Designing a minibinder against Shewanella SecB

The binder covers a largely hydrophobic helical surface of SecB, a protein-export chaperone from Shewanella, along with the loop that follows it and the edge of a strand. It starts as two helices joined by a short loop.

Target sequence: MKIQIVESEVLSLNVSRIPLEQLIEEKDKFKFSFTPEFEESKTKGYYITFSARIPHRNGVVYETEYRSEFKTNDEITEEFKNSKFMFINSPAIAYPFFRAFVANMMLVSGHEPMMLPTVNFVQLFERKGNYHEEELE

Starting binder: MSFVEQIIKLFRKLNNQLNDAAERYIEGSGGGFDEEVYEEAQREFDRILQDFYQELQQIIEEEEKQ

Predicted starting complex, target first:
Amino acid sequence: MKIQIVESEVLSLNVSRIPLEQLIEEKDKFKFSFTPEFEESKTKGYYITFSARIPHRNGVVYETEYRSEFKTNDEITEEFKNSKFMFINSPAIAYPFFRAFVANMMLVSGHEPMMLPTVNFVQLFERKGNYHEEELE
Amino acid sequence: MSFVEQIIKLFRKLNNQLNDAAERYIEGSGGGFDEEVYEEAQREFDRILQDFYQELQQIIEEEEKQ
Repeated sequence: MKIQIVESEVLSLNVSRIPLEQLIEEKDKFKFSFTPEFEESKTKGYYITFSARIPHRNGVVYETEYRSEFKTNDEITEEFKNSKFMFINSPAIAYPFFRAFVANMMLVSGHEPMMLPTVNFVQLFERKGNYHEEELE
Repeated sequence: MSFVEQIIKLFRKLNNQLNDAAERYIEGSGGGFDEEVYEEAQREFDRILQDFYQELQQIIEEEEKQ
């Protein structure tokens, strides 16, 4: 099986201001998850959708869903849907594009760009999870 | 070159570099998963993004010196 990232799309984006005291009290956590998604009519393609909450030091929080499309050279099997390709390779390829998108999103929305941390997708897979959280900076 | 033109050019460069790195990762994996290949790819992705972030900050700093 050979996979290729094709294109990414923002499905939703919300920016809201949070009172400074609330940010301090609740710890300033980056929250991230990914979800593989499939369409019945698409036998050689799939999506990885990221869902994230990204606090910014200027007292705003970004909430976004960012979907990356992948194509395959062969038909997708049930085995492939549960494979390391799906849960490690695919999110690992998409995530750098998401990090770039976030930096740009912050800049064009009037805030200093922040570079999101790396995510260890091997570790997530070994824990049978798809969720990561981390205190920023 | 204008601020906007510099930003567009930088993001095009980044997108090309990330696509090339992703292709190398997939080809190096040989149709499966290899943890050493994964670790090398992660280092390469991170290097590309660190360079991008440094260039981005330079462009922003030059604009602020107007």

Every structure and effect described here comes from computer prediction, and no binding was measured. Each step applies changes to the current lead, the best design so far, and is compared with it. Changes are always to the binder, which has 66 residues. Higher numbers belong to the target, and low-numbered target residues are marked as such.

Step 1. The changes are Y25F/L49V/Q57S. Y25 rests on target N89 and I93, L49 lies against P96, R99, A100 and M115, and Q57 grazes P113. Predicted affinity is essentially unchanged, so the starting design stays. F25 keeps both partners, V49 loses only A100, and S57 has no steady contact. The ring at 25 and a smaller hydrophobic group at 49 apparently preserve enough packing.

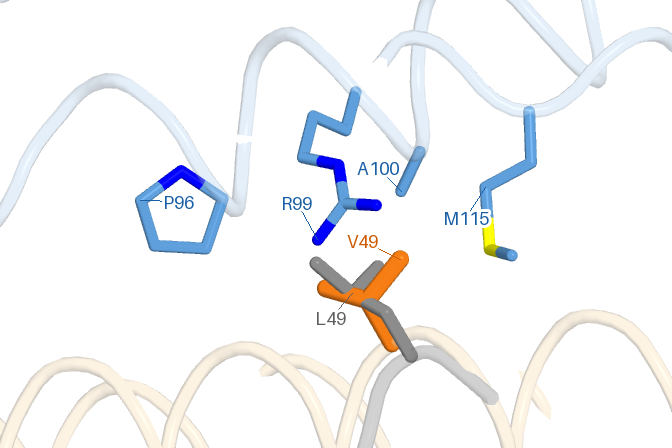
L49V with target P96, R99, A100 and M115; in close-ups the old side chain is gray, the new one orange and the target blue. Dashes in these pictures mark polar contacts in a single prediction; the description keeps to bonds found in a majority of the models.

Step 2. L18K/F33H/Y53H alters three hydrophobic contacts. L18 sits on target P96 and F97, and F33, in the binder's loop, on K84, I88 and V122. Y53 meets P113 and M115 and hydrogen-bonds to the P113 backbone. The variant is expected to be a far weaker binder. The model cannot place it reliably, perhaps because charged and polar groups now face oily surfaces.

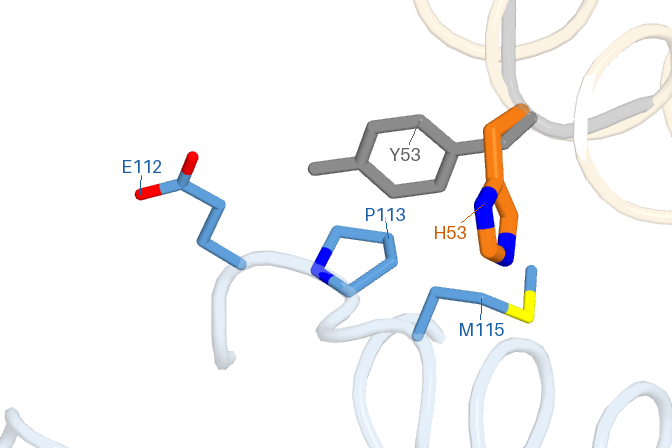
Y53H, laid onto the earlier design's pose, with target E112, P113 and M115.

Step 3. L49W/Y53V enlarges the second-helix residue over target P96, R99, A100 and M115, and shrinks the one bonded to P113. Predicted affinity decreases. W49 reaches only R99 and M115, V53 only M115, and binder Q42 loses its hydrogen bond to the V119 backbone. Tryptophan may be too bulky to let this helix settle.

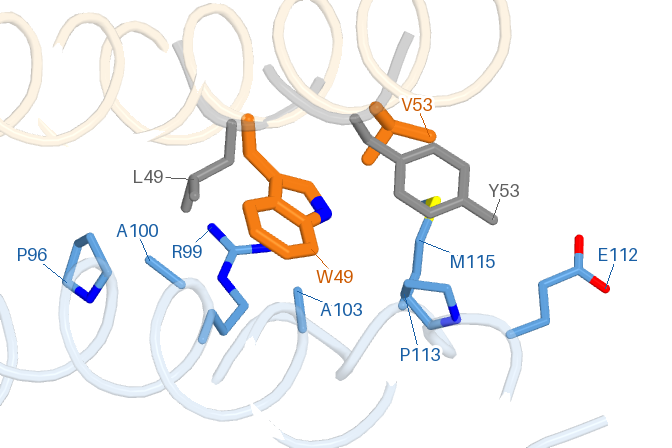
L49W/Y53V with target P96, R99, A100, P113 and M115.

Step 4. In N15I/N19K/Y38W, both asparagines border target F97, N15 only faintly. Y38, on the second helix, nestles among I88, A92 and V122 and hydrogen-bonds to the F121 backbone. This design is predicted to bind much worse. I15 and K19 both touch F97, but W38 leaves the tyrosine's site for N89 and I93, which binder Y25 loses. The larger ring probably does not fit.

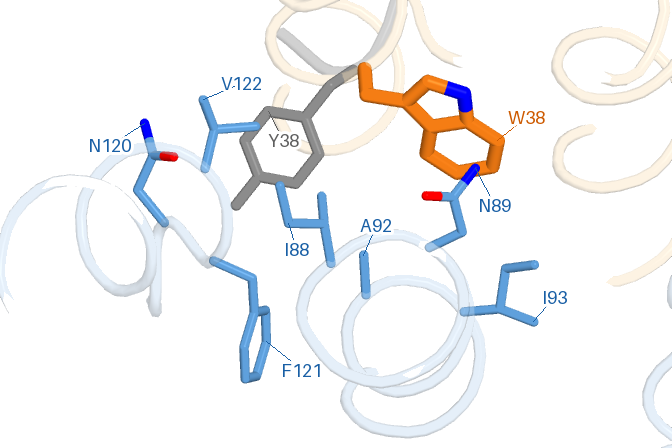
Y38W with target I88, N89, A92, I93, F121 and V122.

Step 5. F52P/Q57N replaces a ring lying on target A103 and M115 and a glutamine that brushes P113. A weaker binder is expected. N57 still brushes P113, but P52 makes no lasting contact. Proline lacks the backbone NH that a helix needs, so it may distort the second helix as well as remove packing.

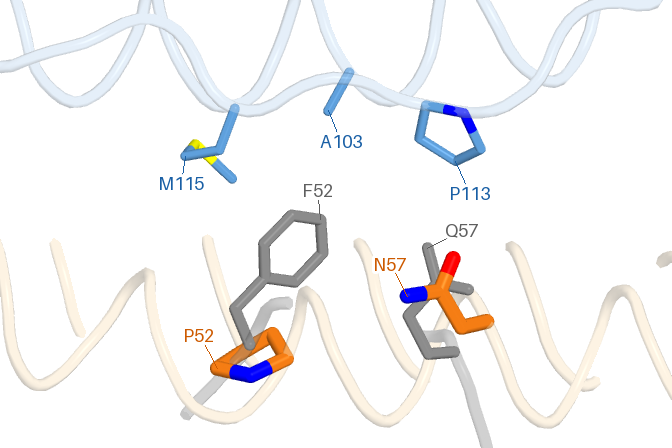
F52P/Q57N with target A103, P113 and M115.

Step 6. L18I/A22G changes the first helix, where L18 covers target P96 and F97 and A22 touches I93. Predicted affinity decreases sharply. I18 keeps both partners while G22 loses I93, a small difference that hardly explains the drop. Glycine and beta-branched isoleucine both favor helices less than the residues they replace, which may contribute.

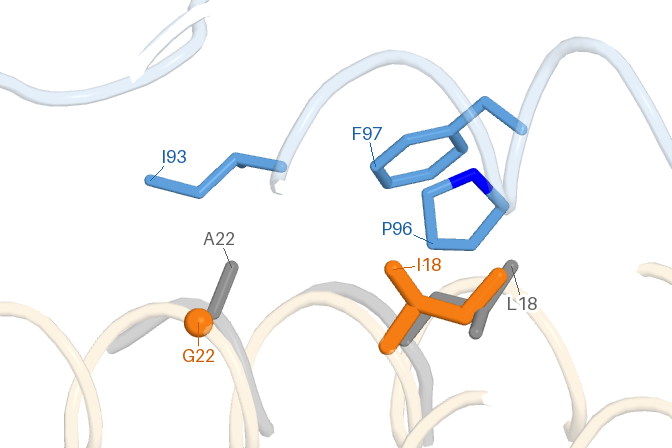
L18I/A22G with target I93, P96 and F97.

Step 7. Next is I26P/L49F. I26 bridges the target's strand residue I3 and its helix at I93, while L49 meets P96, R99, A100 and M115. The prediction is for much worse binding. P26 trades target I3 for N89, F49 loses M115, and binder F45 leaves I93. Proline near the end of the first helix, extra bulk at 49, or both could be responsible.

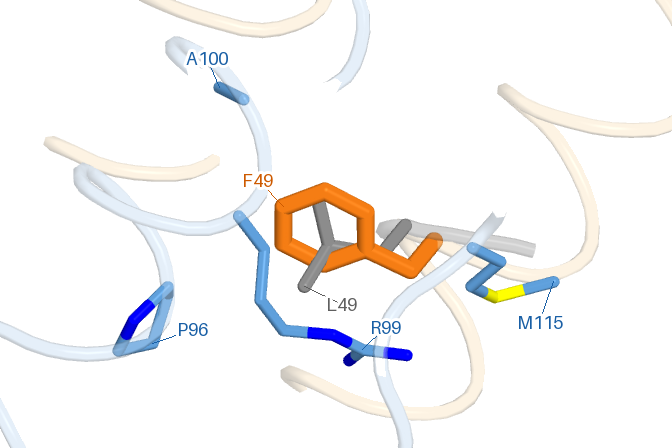
L49F with target P96, R99, A100 and M115.

Step 8. I8A/F11Y/Y53N involves I8, which has no steady target contact, F11, which leans on target N104, and Y53, which engages P113 and M115. Predicted affinity increases, and this becomes the current lead. Y11 keeps its packing and adds a hydrogen bond to the N104 backbone, while N53 retains only M115. The new hydroxyl is a plausible source of the gain, though it is not tested alone. The tyrosine at 53 appears dispensable.

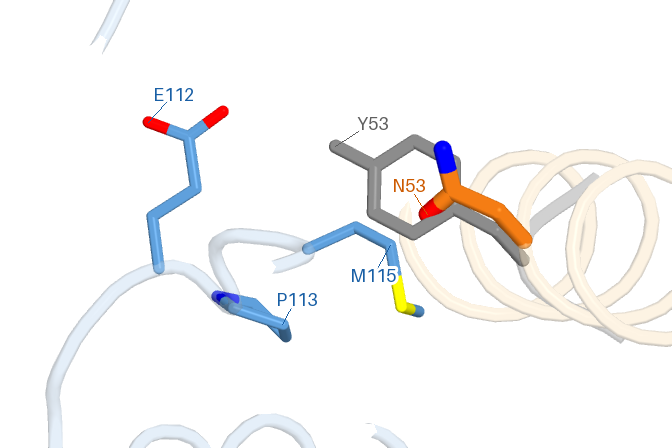
Y53N with target E112, P113 and M115.

Step 9. Y38F/D46E/L56M removes the hydroxyl bonded to target F121, lengthens the aspartate paired with R99, and replaces the leucine on P113. The variant is predicted to bind worse. E46 keeps the salt bridge and bonds to T118, and M56 stays on P113. F38 packs like the tyrosine but cannot bond to F121, and binder Y11 and Q42 also lose hydrogen bonds to the target backbone. These losses probably outweigh the added bond.

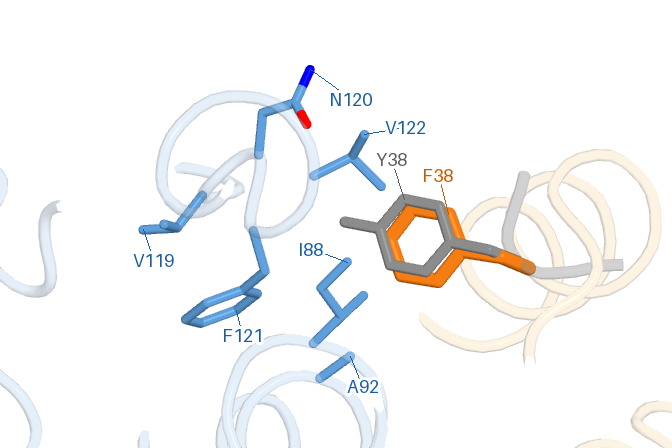
Y38F with target I88, A92, F121 and V122.

Step 10. Y25V/Y38M/D46N replaces the ring on target N89 and I93, the ring among I88, A92 and V122, and the charge facing R99. A much weaker binder is expected. The binder shifts position, with V25 scarcely reaching I93, M38 touching only N89, and N46 hydrogen-bonding to R99 in place of the salt bridge. The two rings likely help hold this end in register.

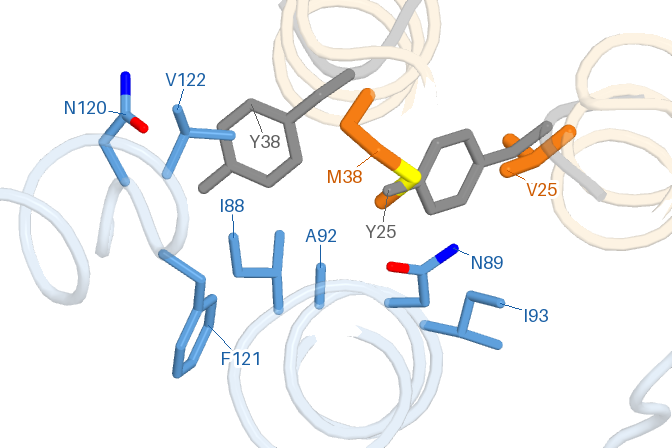
Y38M/Y25V with target I88, N89, A92, I93 and V122.

Step 11. N15F/N19W/Y38W puts large aromatics at the two asparagines beside target F97 and at the tyrosine bonded to F121. Predicted affinity decreases steeply. No dependable complex emerges, so there are no new contacts to read. Crowding is a reasonable guess, given how W38 was displaced in step 4.

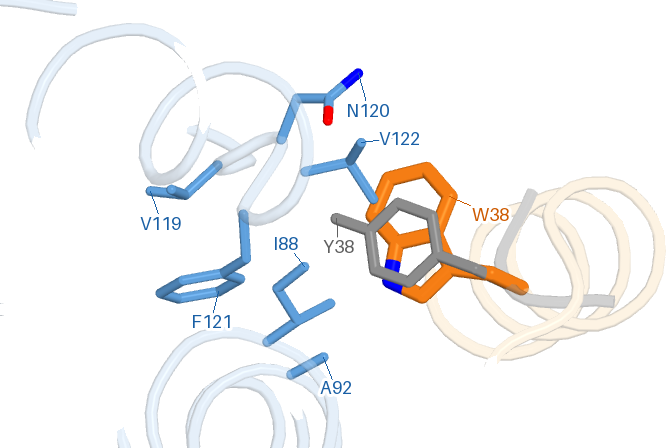
Y38W with target I88, A92, F121 and V122.

Step 12. Y25F/E35L takes the hydroxyl off the ring on target N89 and I93 and replaces a glutamate that skims V122. This variant is expected to be a stronger binder and becomes the current lead, keeping step 8's changes. F25 and L35 touch much the same residues as before. Elsewhere, binder S29 bonds to N89 and I7 reaches L107, while A22 loses I93 and Q42 its bond to V119. Since Y25F brought no gain in step 1's combination, removing charge beside hydrophobic V122 may matter, but the contacts do not settle it.

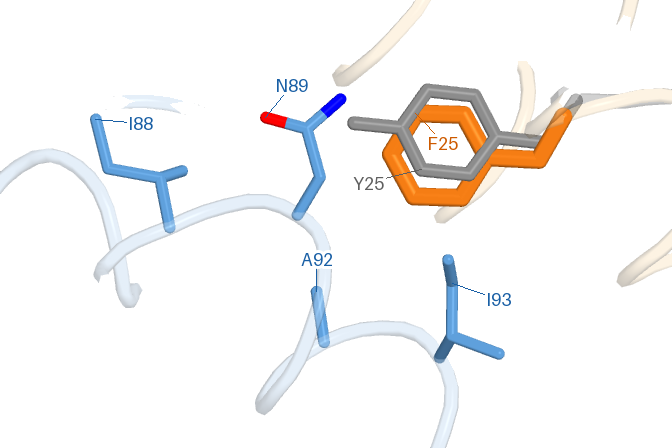
Y25F with target I88, N89, A92 and I93.

Step 13. In F33Y/Q42D/I60M, F33 lies on target K84, I88 and V122, Q42 lightly touches A92 and V119, and I60 covers L107 and P113. Binding is predicted to be far worse. Y33 keeps all three partners, D42 barely reaches V119, and M60 loses P113. These modest differences leave the drop largely unexplained, although a hydroxyl and a charge may be costly beside nonpolar surface.

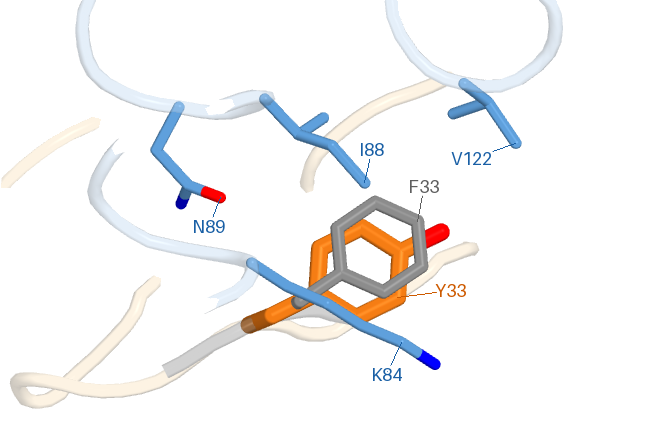
F33Y with target K84, I88, N89 and V122.

Step 14. Y11K/G32S/Y38H changes three hydrogen-bonding residues. In the current lead, Y11 packs against target A100 and N104 and bonds to both backbones, the G32 backbone bonds to N89, and Y38 bonds to F121. Predicted affinity decreases greatly. S32 keeps its bond, but K11 loses steady contact, and H38 gives up A92 and the F121 bond while picking up N89. Losing both tyrosines probably loosens both ends of the interface.

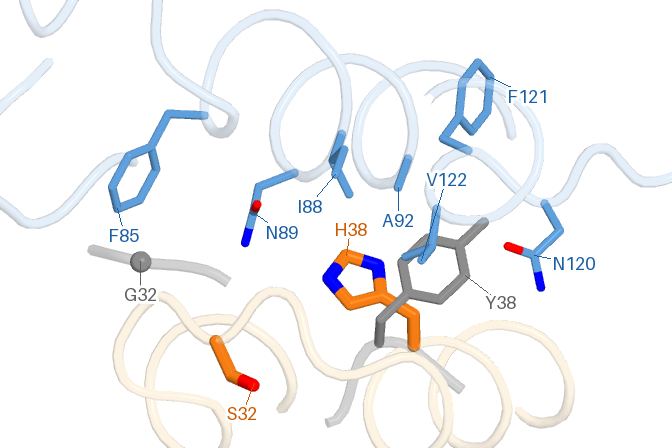
Y38H/G32S with target F85, I88, N89, A92, F121 and V122.

Step 15. L18Y/N19F/Y38F swaps the leucine on target P96 and F97, the asparagine on F97, and the tyrosine bonded to F121. The expected result is a far weaker binder. Its placement on the target is too uncertain to interpret. Two new rings may overfill the space around F97, and phenylalanine cannot supply the hydrogen bond at 38.

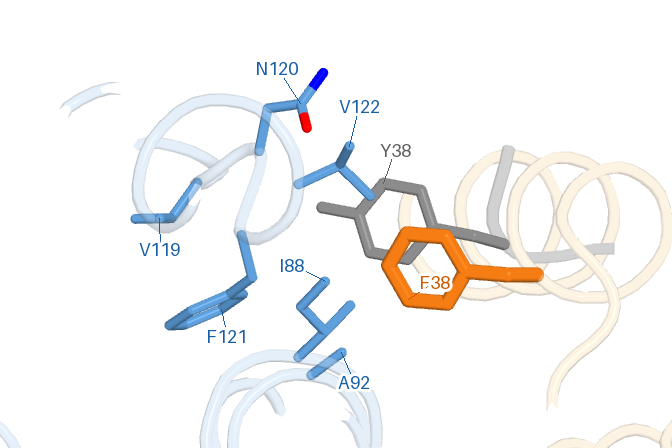
Y38F with target I88, A92, F121 and V122.

Step 16. F3I/I26V/F33I shrinks three binder residues: F3 on target L107, I26 on target I3 and I93, and F33 on K84, I88 and V122. The design is predicted to bind much worse. Binder I3 loses steady contact, V26 leaves I93 and touches target K2 and I3, and I33 misses V122. Hydrophobic character alone seems insufficient when side chains are too short to reach.

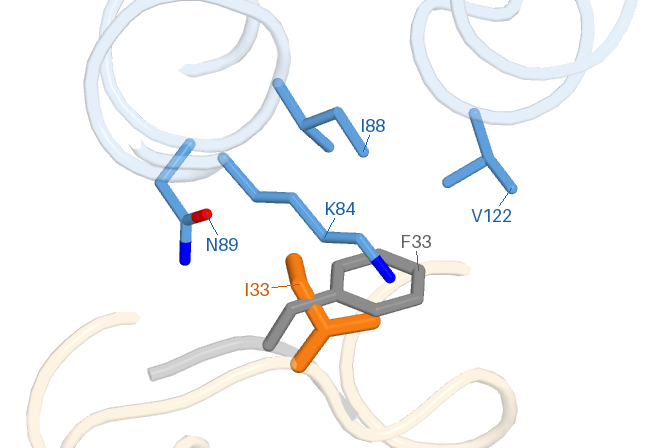
F33I with target K84, I88, N89 and V122.

Step 17. N15M/N19M/F33Q changes the asparagines beside target F97 and the loop ring on K84, I88 and V122. There is a large decrease in predicted affinity. Both methionines contact F97, and M19 also reaches target I5, but Q33 only skims K84, I88 and N89. Binder Y11 and S29 lose their bonds to N104 and N89. The added packing apparently cannot make up for these losses.

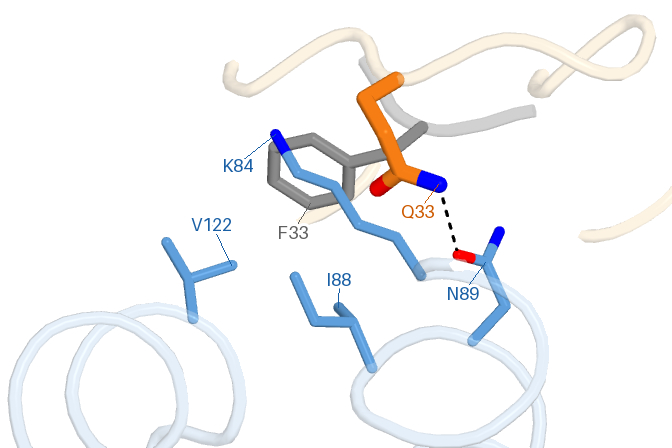
F33Q with target K84, I88, N89 and V122.

Step 18. F45L/L49I/L56N runs along the second helix, where F45 meets target I93 and P96, L49 now meets P96 and R99, and L56 meets P113. A far weaker binder is predicted. The model finds no convincing way to seat it. Because valine was tolerated at 49, the polar N56 or the combined disturbance is a likelier cause than branching at 49 alone.

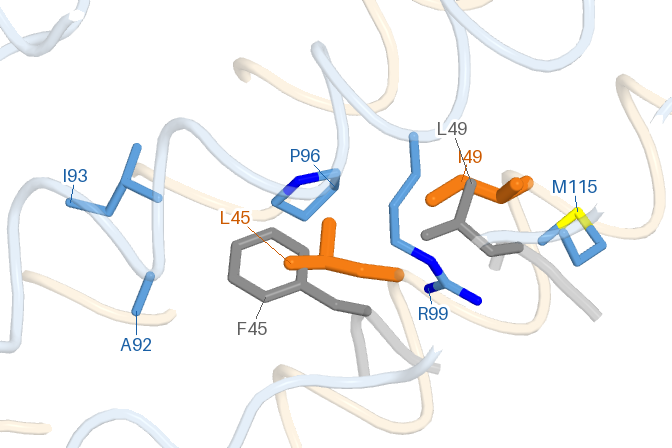
L49I/F45L with target A92, I93, P96, R99 and M115.

Step 19. Y11M/F45A/D46E replaces the tyrosine bonded to target A100 and N104, the ring on I93 and P96, and an aspartate that now only grazes R99 and T118. Predicted affinity holds about level, and the current lead stays. M11 keeps only its packing on N104, and A45 only P96. However, E46 forms a salt bridge with R99, binder Q42 regains its bond to V119, and F25 reaches A92. These gains may offset the losses.

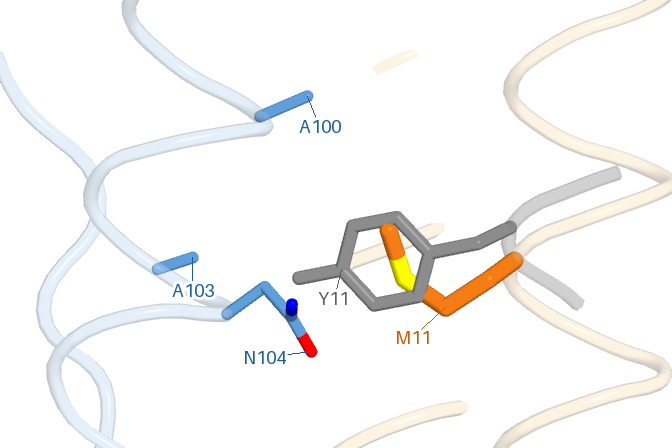
Y11M with target A100, A103 and N104.

The best design overall comes from step 12 and carries I8A/F11Y/Y25F/E35L/Y53N. It is predicted to bind better than the starting design, and its interface is modelled with confidence.

Final binder: MSFVEQIAKLYRKLNNQLNDAAERFIEGSGGGFDLEVYEEAQREFDRILQDFNQELQQIIEEEEKQ

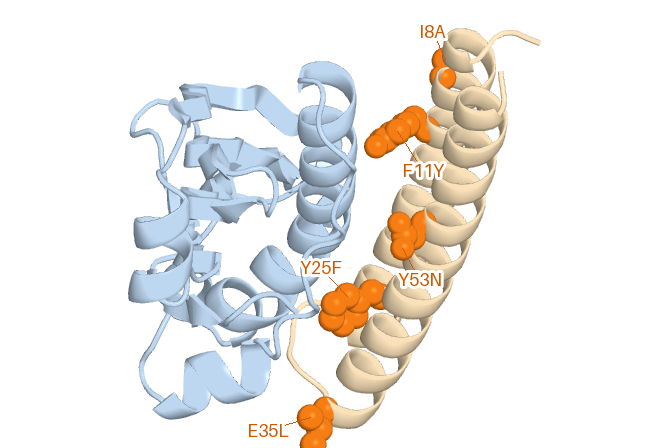
The final complex, with the target pale blue, the binder pale orange and side chains that differ from the start as orange spheres.

The predictions favor a continuous hydrophobic face with a few well-placed hydrogen bonds. The strongest patterns are at binder Y38, which packs among target I88, A92 and V122 and bonds to the F121 backbone; F33, on K84, I88 and V122; and L18, on P96 and F97. Every variant replacing one of these is predicted to bind worse, though always with other changes present.

Around them, the predictions favor an aromatic ring at 25 and isoleucine at 26 over target I93, a modest aliphatic residue at 49, and hydrophobic groups at 3, 52, 56 and 60 along L107, P113 and M115. Tyrosine at 11 suits the backbone of A100 and N104, although methionine is tolerated in one combination. Positions 45 and 53 can accept smaller residues, and an acid at 46 can pair with R99. The predictions argue against proline or glycine within the helices, large rings at 49 or crowded around target F97, and polar or shortened replacements for F33.